Student: The target is a YciI family protein from Bacteroidota, possibly just one domain: MKEFMLLIRTQGDHLAELSPEQQQQHLKKVMTYMGGLMQSGKLNSAQPLDMEGVIISGAAGKLKDGPFNETKEVIAGYFLVQANSLEEAIQIAKENPVFEDGTGARIEVRPIKVMEGING

The starting binder is a nanobody: QVQLQESGGGLVQAGGSLRLSCTVSGRTERIALMGWFRQAAGKGREFVAAMHWSIDFTYHTDSVKGRFTISKDSAKNTMYLQMNSLKPEDTAVYYCAHWKNPFQFFNINYVDNWGQGTQVTVSS

Predicted starting complex, target first:
Amino acid sequence: MKEFMLLIRTQGDHLAELSPEQQQQHLKKVMTYMGGLMQSGKLNSAQPLDMEGVIISGAAGKLKDGPFNETKEVIAGYFLVQANSLEEAIQIAKENPVFEDGTGARIEVRPIKVMEGING
Amino acid sequence: QVQLQESGGGLVQAGGSLRLSCTVSGRTERIALMGWFRQAAGKGREFVAAMHWSIDFTYHTDSVKGRFTISKDSAKNTMYLQMNSLKPEDTAVYYCAHWKNPFQFFNINYVDNWGQGTQVTVSS
Repeated sequence: MKEFMLLIRTQGDHLAELSPEQQQQHLKKVMTYMGGLMQSGKLNSAQPLDMEGVIISGAAGKLKDGPFNETKEVIAGYFLVQANSLEEAIQIAKENPVFEDGTGARIEVRPIKVMEGING
Repeated sequence: QVQLQESGGGLVQAGGSLRLSCTVSGRTERIALMGWFRQAAGKGREFVAAMHWSIDFTYHTDSVKGRFTISKDSAKNTMYLQMNSLKPEDTAVYYCAHWKNPFQFFNINYVDNWGQGTQVTVSS
């Protein structure tokens, strides 16, 4: 199996616009999704990310920080999954509950680069 | 600051039942998920079941689904594992576990607190 990064991109804090009941249902769906992947050996790691943060940019000696929420699209979290192919990783991503709430979410699916002598 | 204490283990015949308890004390407002792992002799700890402490969510591993039921009594700060139709392969030390982050219930390395374990032995 190969590793794939699933980056969960949302329009702002999509959970903040949900009612408490909707937030609970979303969390239930996410935990169920993770449970299925864990039992099949396909989930390596996952984390939600806070909405707060900064972007550091520029060159050495001229670095600056700034808000990362200017575009309103943020990375709300990630899933690091094991799959036999990109096609399987895409199917795993399509099953993610984030698409069920109509929030304009996108999932960026990226193979993890294998570098000789580092992760191989 | 969360402290976990298991009880209810013992020796039981195949097909029998046991109920494990896990009493929670200390900083209980920090609890998000509670659950059970088990460790058979010569094997690693494996996930059995989890529940969210404040919302209506439970999850059971496939090998115990339909036979084991995780539950709680919030007034007693106690989590339970009802184990029915026990089989010899259920023999293990059972550990109560706590997680602050619901996104990590699948990952044993992110368990924030463990109980001391209680032995369950199922004779054939």

How does it sit?

Tutor: Every structure and binding change here is computed, not measured. Numbering runs sequentially along each chain, without an antibody scheme.

The binder's CDR2 lies along a target helix, with Phe57 against target Lys28 and Met31. In CDR3, Phe103, Phe105 and Phe106 gather around target Met34, while the binder's Gln104 reaches a neighboring target strand.

Student: Binder Tyr59 hydrogen-bonds to target Gln39 and the Gly35 and Gly36 backbone; binder Gln104 bonds to target Gln47 and the Ala46 backbone. Does p.Tyr59His + p.Gln104Phe compromise binding relative to the parent, our best design so far?

Tutor: No, it's predicted to match it. The new rings rest on target Gly35 and Gln47 without those bonds. A new salt bridge from binder Asp56 to target Lys28 may compensate.

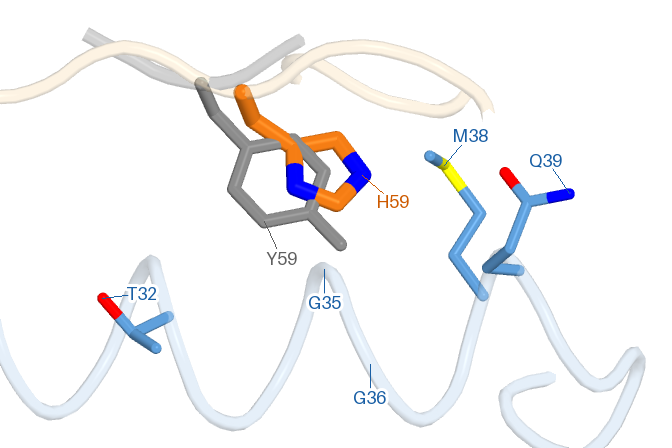
The p.Tyr59His site, old side chain gray and new orange, with target Gly35, Gly36 and Gln39 in blue. Each close-up shows one of several predicted models, with close polar atoms joined by dashes; the text follows the consensus of the predictions, so the two can differ.

Student: Binder Phe106 contacts target Met34 and Met38, and binder Tyr110 grazes target Gln47. Following p.Phe106Leu + p.Tyr110Phe, how does binding compare?

Tutor: It's predicted to be comparable. The leucine meets target Gly35 and Met38, probably preserving enough hydrophobic cover. The new phenylalanine finds no lasting contact.

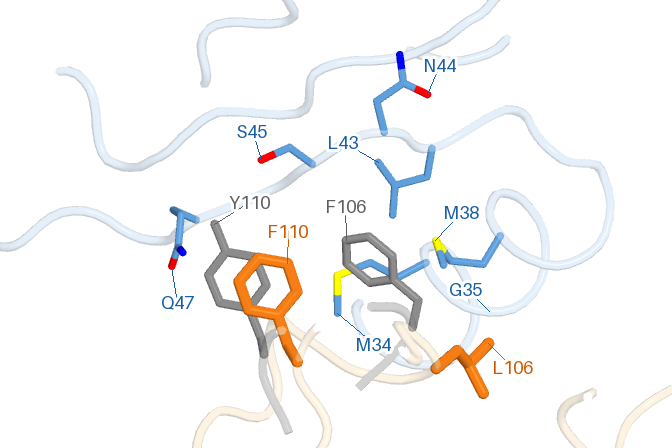
The p.Phe106Leu + p.Tyr110Phe sites, with target Met34, Met38 and Gln47.

Student: Binder Phe105 leans on target Met31 and Met34. Would p.Phe105Ile hurt?

Tutor: No, likely no real effect. Isoleucine only brushes target Met31, suggesting this ring is dispensable.

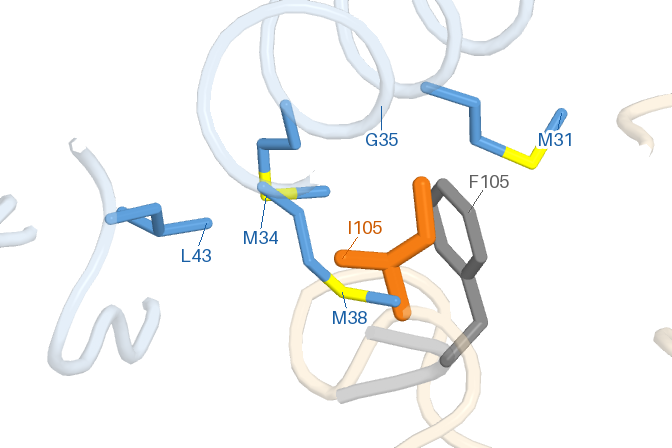
The p.Phe105Ile site, with target Met31 and Met34.

Student: Binder Leu33 touches target Met31, and binder Gln104 bonds to the strand. Is p.Leu33Glu + p.Gln104Lys likely to make it stickier?

Tutor: No, it's predicted to be less sticky. Glutamate hardly reaches target Met31, and lysine lies against target Gln47 without the hydrogen bonds. Charge beside a greasy methionine may be costly, but either substitution could be responsible.

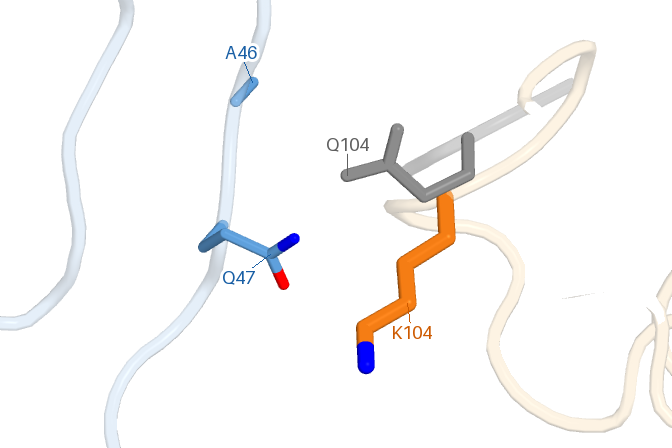
The p.Gln104Lys site, with target Ala46 and Gln47.

Student: Binder Phe57 spans target Lys28 and Met31. Would p.Phe57Leu help or hurt?

Tutor: It's expected to hurt. Leucine keeps only target Met31, and binder Asp56 loses its backbone hydrogen bond to target Lys28. The broad ring probably helps seat CDR2.

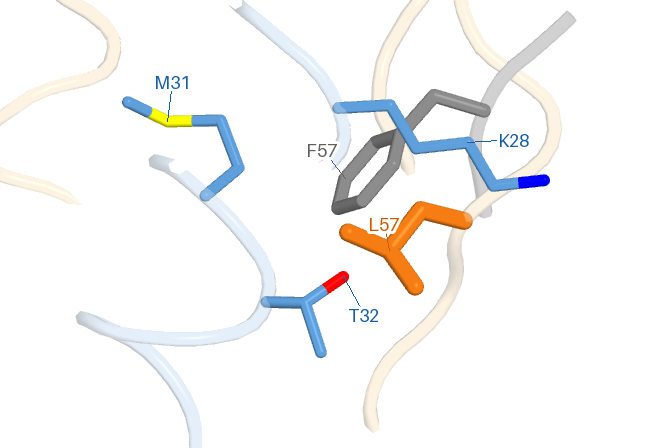
The p.Phe57Leu site, with target Lys28 and Met31.

Student: Binder Phe103 contacts target Val30, Met34 and Pro48. Does changing it along with that CDR2 ring, in p.Phe57Gln + p.Phe103Trp, compromise binding?

Tutor: Yes, predicted binding falls sharply. No reliable pose emerges, so contacts can't explain the loss or apportion blame.

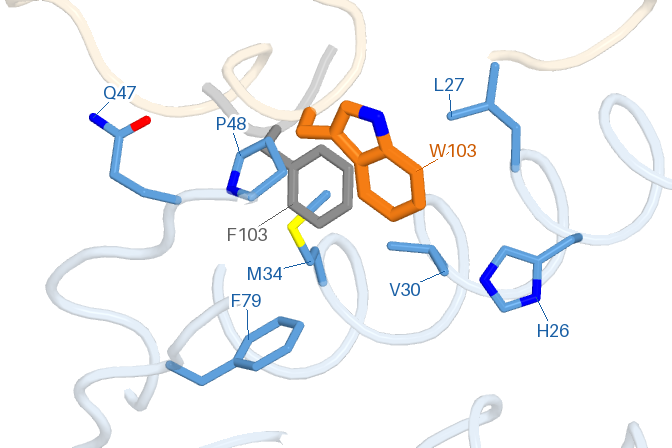
The p.Phe103Trp site, with target Val30, Met34 and Pro48.

Student: Binder Tyr110 just reaches target Gln47. Following p.Tyr110Arg, how does the variant compare?

Tutor: It's predicted to bind better and becomes the parent. Arginine also only skims target Gln47, so the contacts leave the gain unexplained.

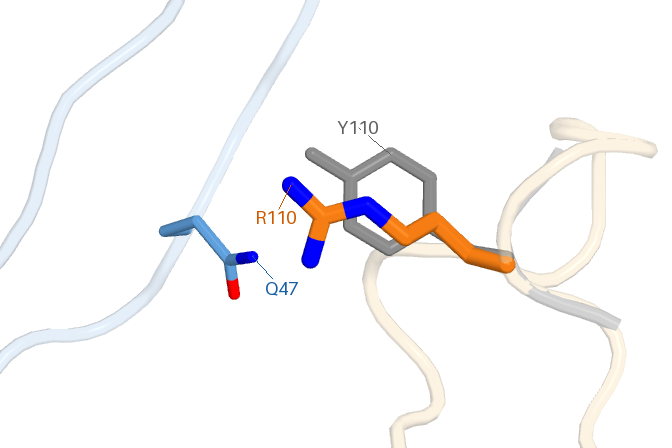
The p.Tyr110Arg site, with target Gln47.

Student: Binder Phe103 now touches target Val30, Met34, Ala46, Gln47 and Pro48. Would p.Phe103Tyr hurt?

Tutor: No real effect is expected. Tyrosine retains target Val30, Met34 and Pro48, so a similar ring apparently suffices.

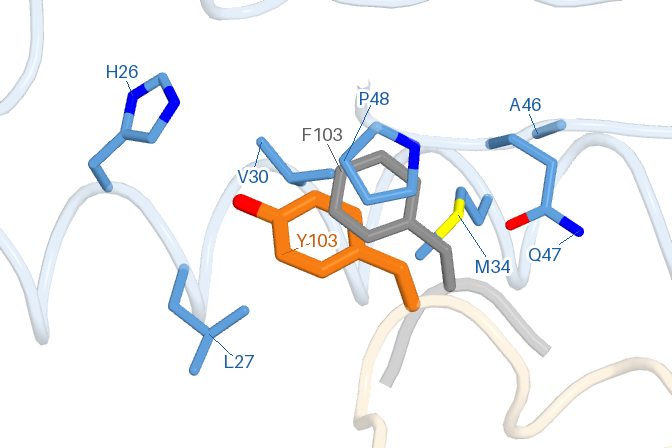
The p.Phe103Tyr site, with target Val30, Met34 and Pro48.

Student: Binder Phe57 covers target Lys28 and Met31, and binder Gln104 bonds to target Ala46's backbone. Is p.Phe57Tyr + p.Gln104Thr likely to be stickier?

Tutor: No, the prediction is less sticky. Tyrosine adds contact with target Thr32 and a bond to target Met31's backbone, while threonine scarcely meets the strand. Binder Tyr59 and Thr61 lose bonds to target Gly36 and Gln39, respectively, perhaps outweighing the additions.

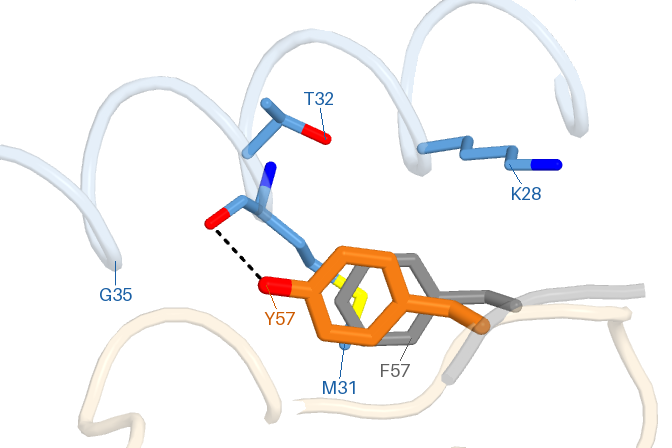
The p.Phe57Tyr site, with target Lys28, Met31 and Thr32.

Student: Would p.Gln104Thr alone, replacing that partner of target Ala46, help or hurt?

Tutor: Neither, really, as modelled. Threonine only brushes target Ala46 and Gln47, so the hydrogen bond seems optional. That points to the tyrosine as the previous variant's problem.

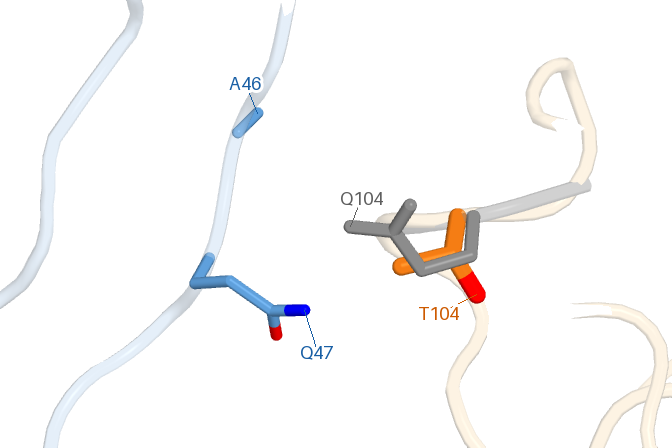
The p.Gln104Thr site, with target Ala46 and Gln47.

Student: Binder Phe103 bridges the target's helix and strand. Does p.Phe103Ile compromise binding?

Tutor: Yes, it's predicted to. Isoleucine keeps target Val30, Met34 and Pro48, but so does the tolerated tyrosine. A flat ring may simply fill this space better than a branched chain.

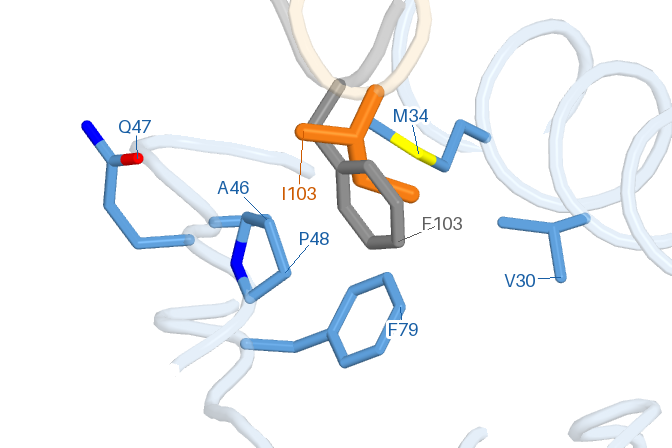
The p.Phe103Ile site, with target Val30, Met34 and Pro48.

Student: Binder Lys100 has no consistent target contact. How does binding compare following p.Lys100Arg?

Tutor: It's computed to be comparable, plausibly because arginine keeps the charge and likewise stays unengaged.

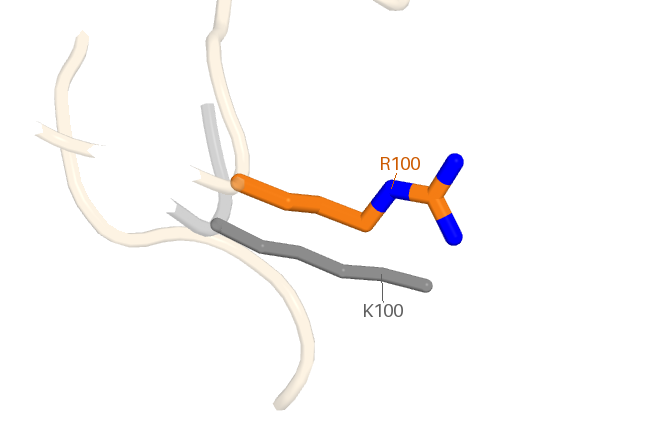
The p.Lys100Arg site, with no target residue near enough to draw.

Student: Binder Phe103 still bridges helix and strand, and binder Phe105 meets target Met31 and Met34. Would p.Phe103Tyr + p.Phe105Gly hurt?

Tutor: No, it's predicted to help, and both substitutions join the parent. Tyrosine sits on target Val30 and Pro48, and glycine hardly contacts target Met34. Binder Phe106 gains target Met31, Met34 and Gly35. Since the tyrosine alone is neutral, glycine seems decisive in this pairing, perhaps letting the loop settle differently against the helix.

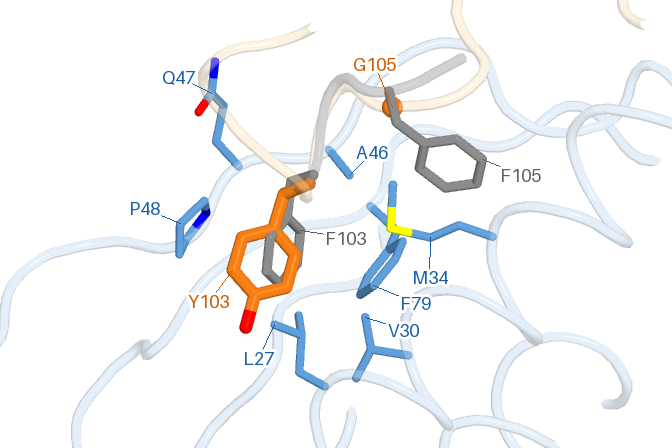
The p.Phe103Tyr + p.Phe105Gly sites, with target Val30, Met34 and Pro48.

Student: Binder Phe106 now covers target Met31, Met34, Gly35 and Met38. Is p.Phe106Gly likely to make it stickier?

Tutor: No, it's predicted to be far less sticky. There's no dependable pose to inspect, but removing the side chain presumably uncovers that hydrophobic patch.

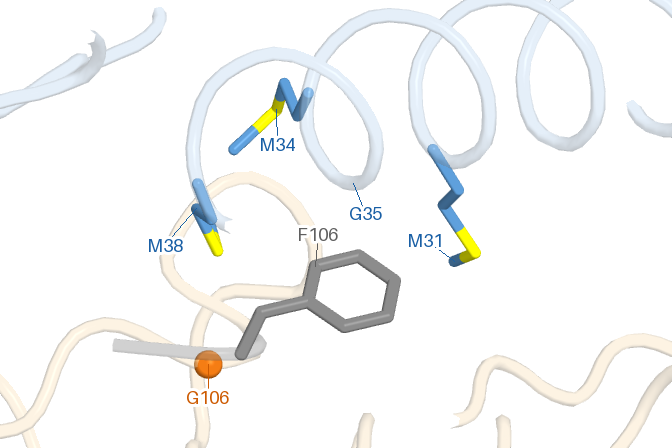
The p.Phe106Gly site, with target Met31, Met34, Gly35 and Met38.

Student: Binder Phe57 and Phe106 both rest on the helix, sharing target Met31. Would p.Phe57Leu + p.Phe106Gly help or hurt?

Tutor: Hurt, and badly, in the prediction. Leucine keeps target Met31 but not Lys28, and glycine merely grazes target Met38. Each substitution is unfavorable alone, and together they probably weaken two anchors.

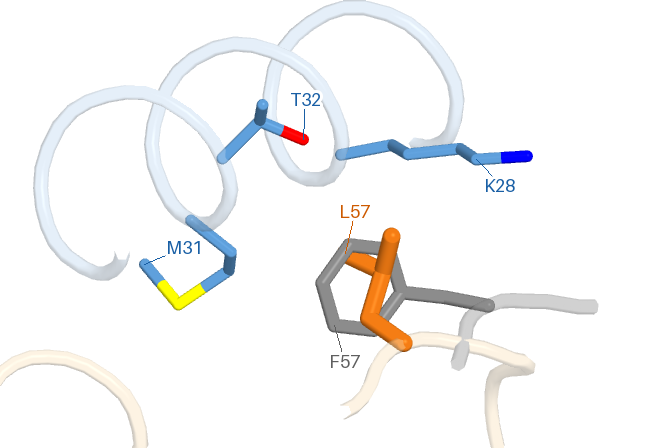
The p.Phe57Leu site, with target Lys28, Met31 and Thr32.

Student: Binder Leu33 contacts target Met31, and binder Gln104 now simply rests against target Gln47. Does p.Leu33Val + p.Gln104Ile compromise binding?

Tutor: No, it's a predicted improvement, and both carry forward. Valine barely reaches target Met31, isoleucine keeps target Gln47, and binder Phe106 loses target Met31 and Met34. Isoleucine may suit a position that no longer hydrogen-bonds, but the contacts don't clearly explain the gain, and neither substitution is tested alone.

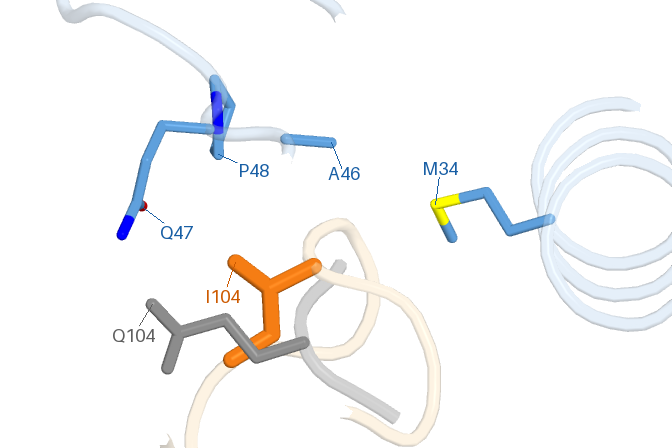
The p.Gln104Ile site, with target Ala46, Gln47 and Pro48.

Student: Which design is best overall?

Tutor: That one, carrying p.Leu33Val + p.Phe103Tyr + p.Gln104Ile + p.Phe105Gly + p.Tyr110Arg. It's predicted to bind far better than the start, with a confidently modelled interface. Its sequence is: QVQLQESGGGLVQAGGSLRLSCTVSGRTERIAVMGWFRQAAGKGREFVAAMHWSIDFTYHTDSVKGRFTISKDSAKNTMYLQMNSLKPEDTAVYYCAHWKNPYIGFNINRVDNWGQGTQVTVSS

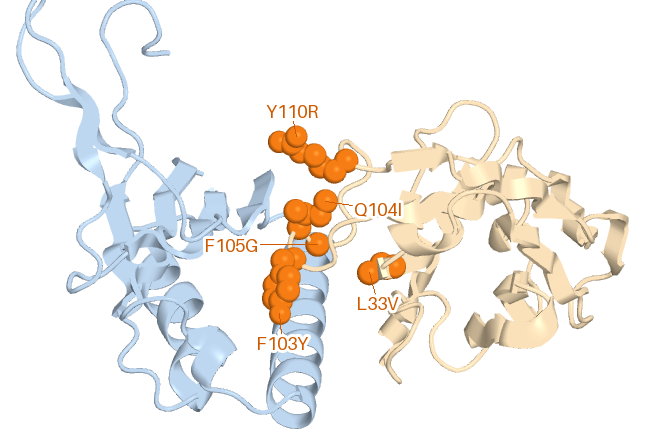
The final complex, target pale blue and binder pale orange, with side chains changed from the start as orange spheres.

Student: What does this target want from a binder?

Tutor: The predictions favor hydrophobic cover along its methionine-rich helix. On the binder, that means phenylalanine at 57 against target Lys28 and Met31, and phenylalanine or tyrosine at 103 against target Val30 and Pro48. Binder position 106 needs a substantial hydrophobic side chain against target Met38: phenylalanine, though leucine is tolerated in an early pairing. Binder Asp56, Tyr59 and Asp62 supply hydrogen bonds along the helix.

They also favor binder Gly105 alongside Tyr103, Val33 paired with Ile104, and Arg110. They argue against leucine or tyrosine at 57, isoleucine at 103, glycine at 106, and the binder pairs Glu33 with Lys104 and Gln57 with Trp103.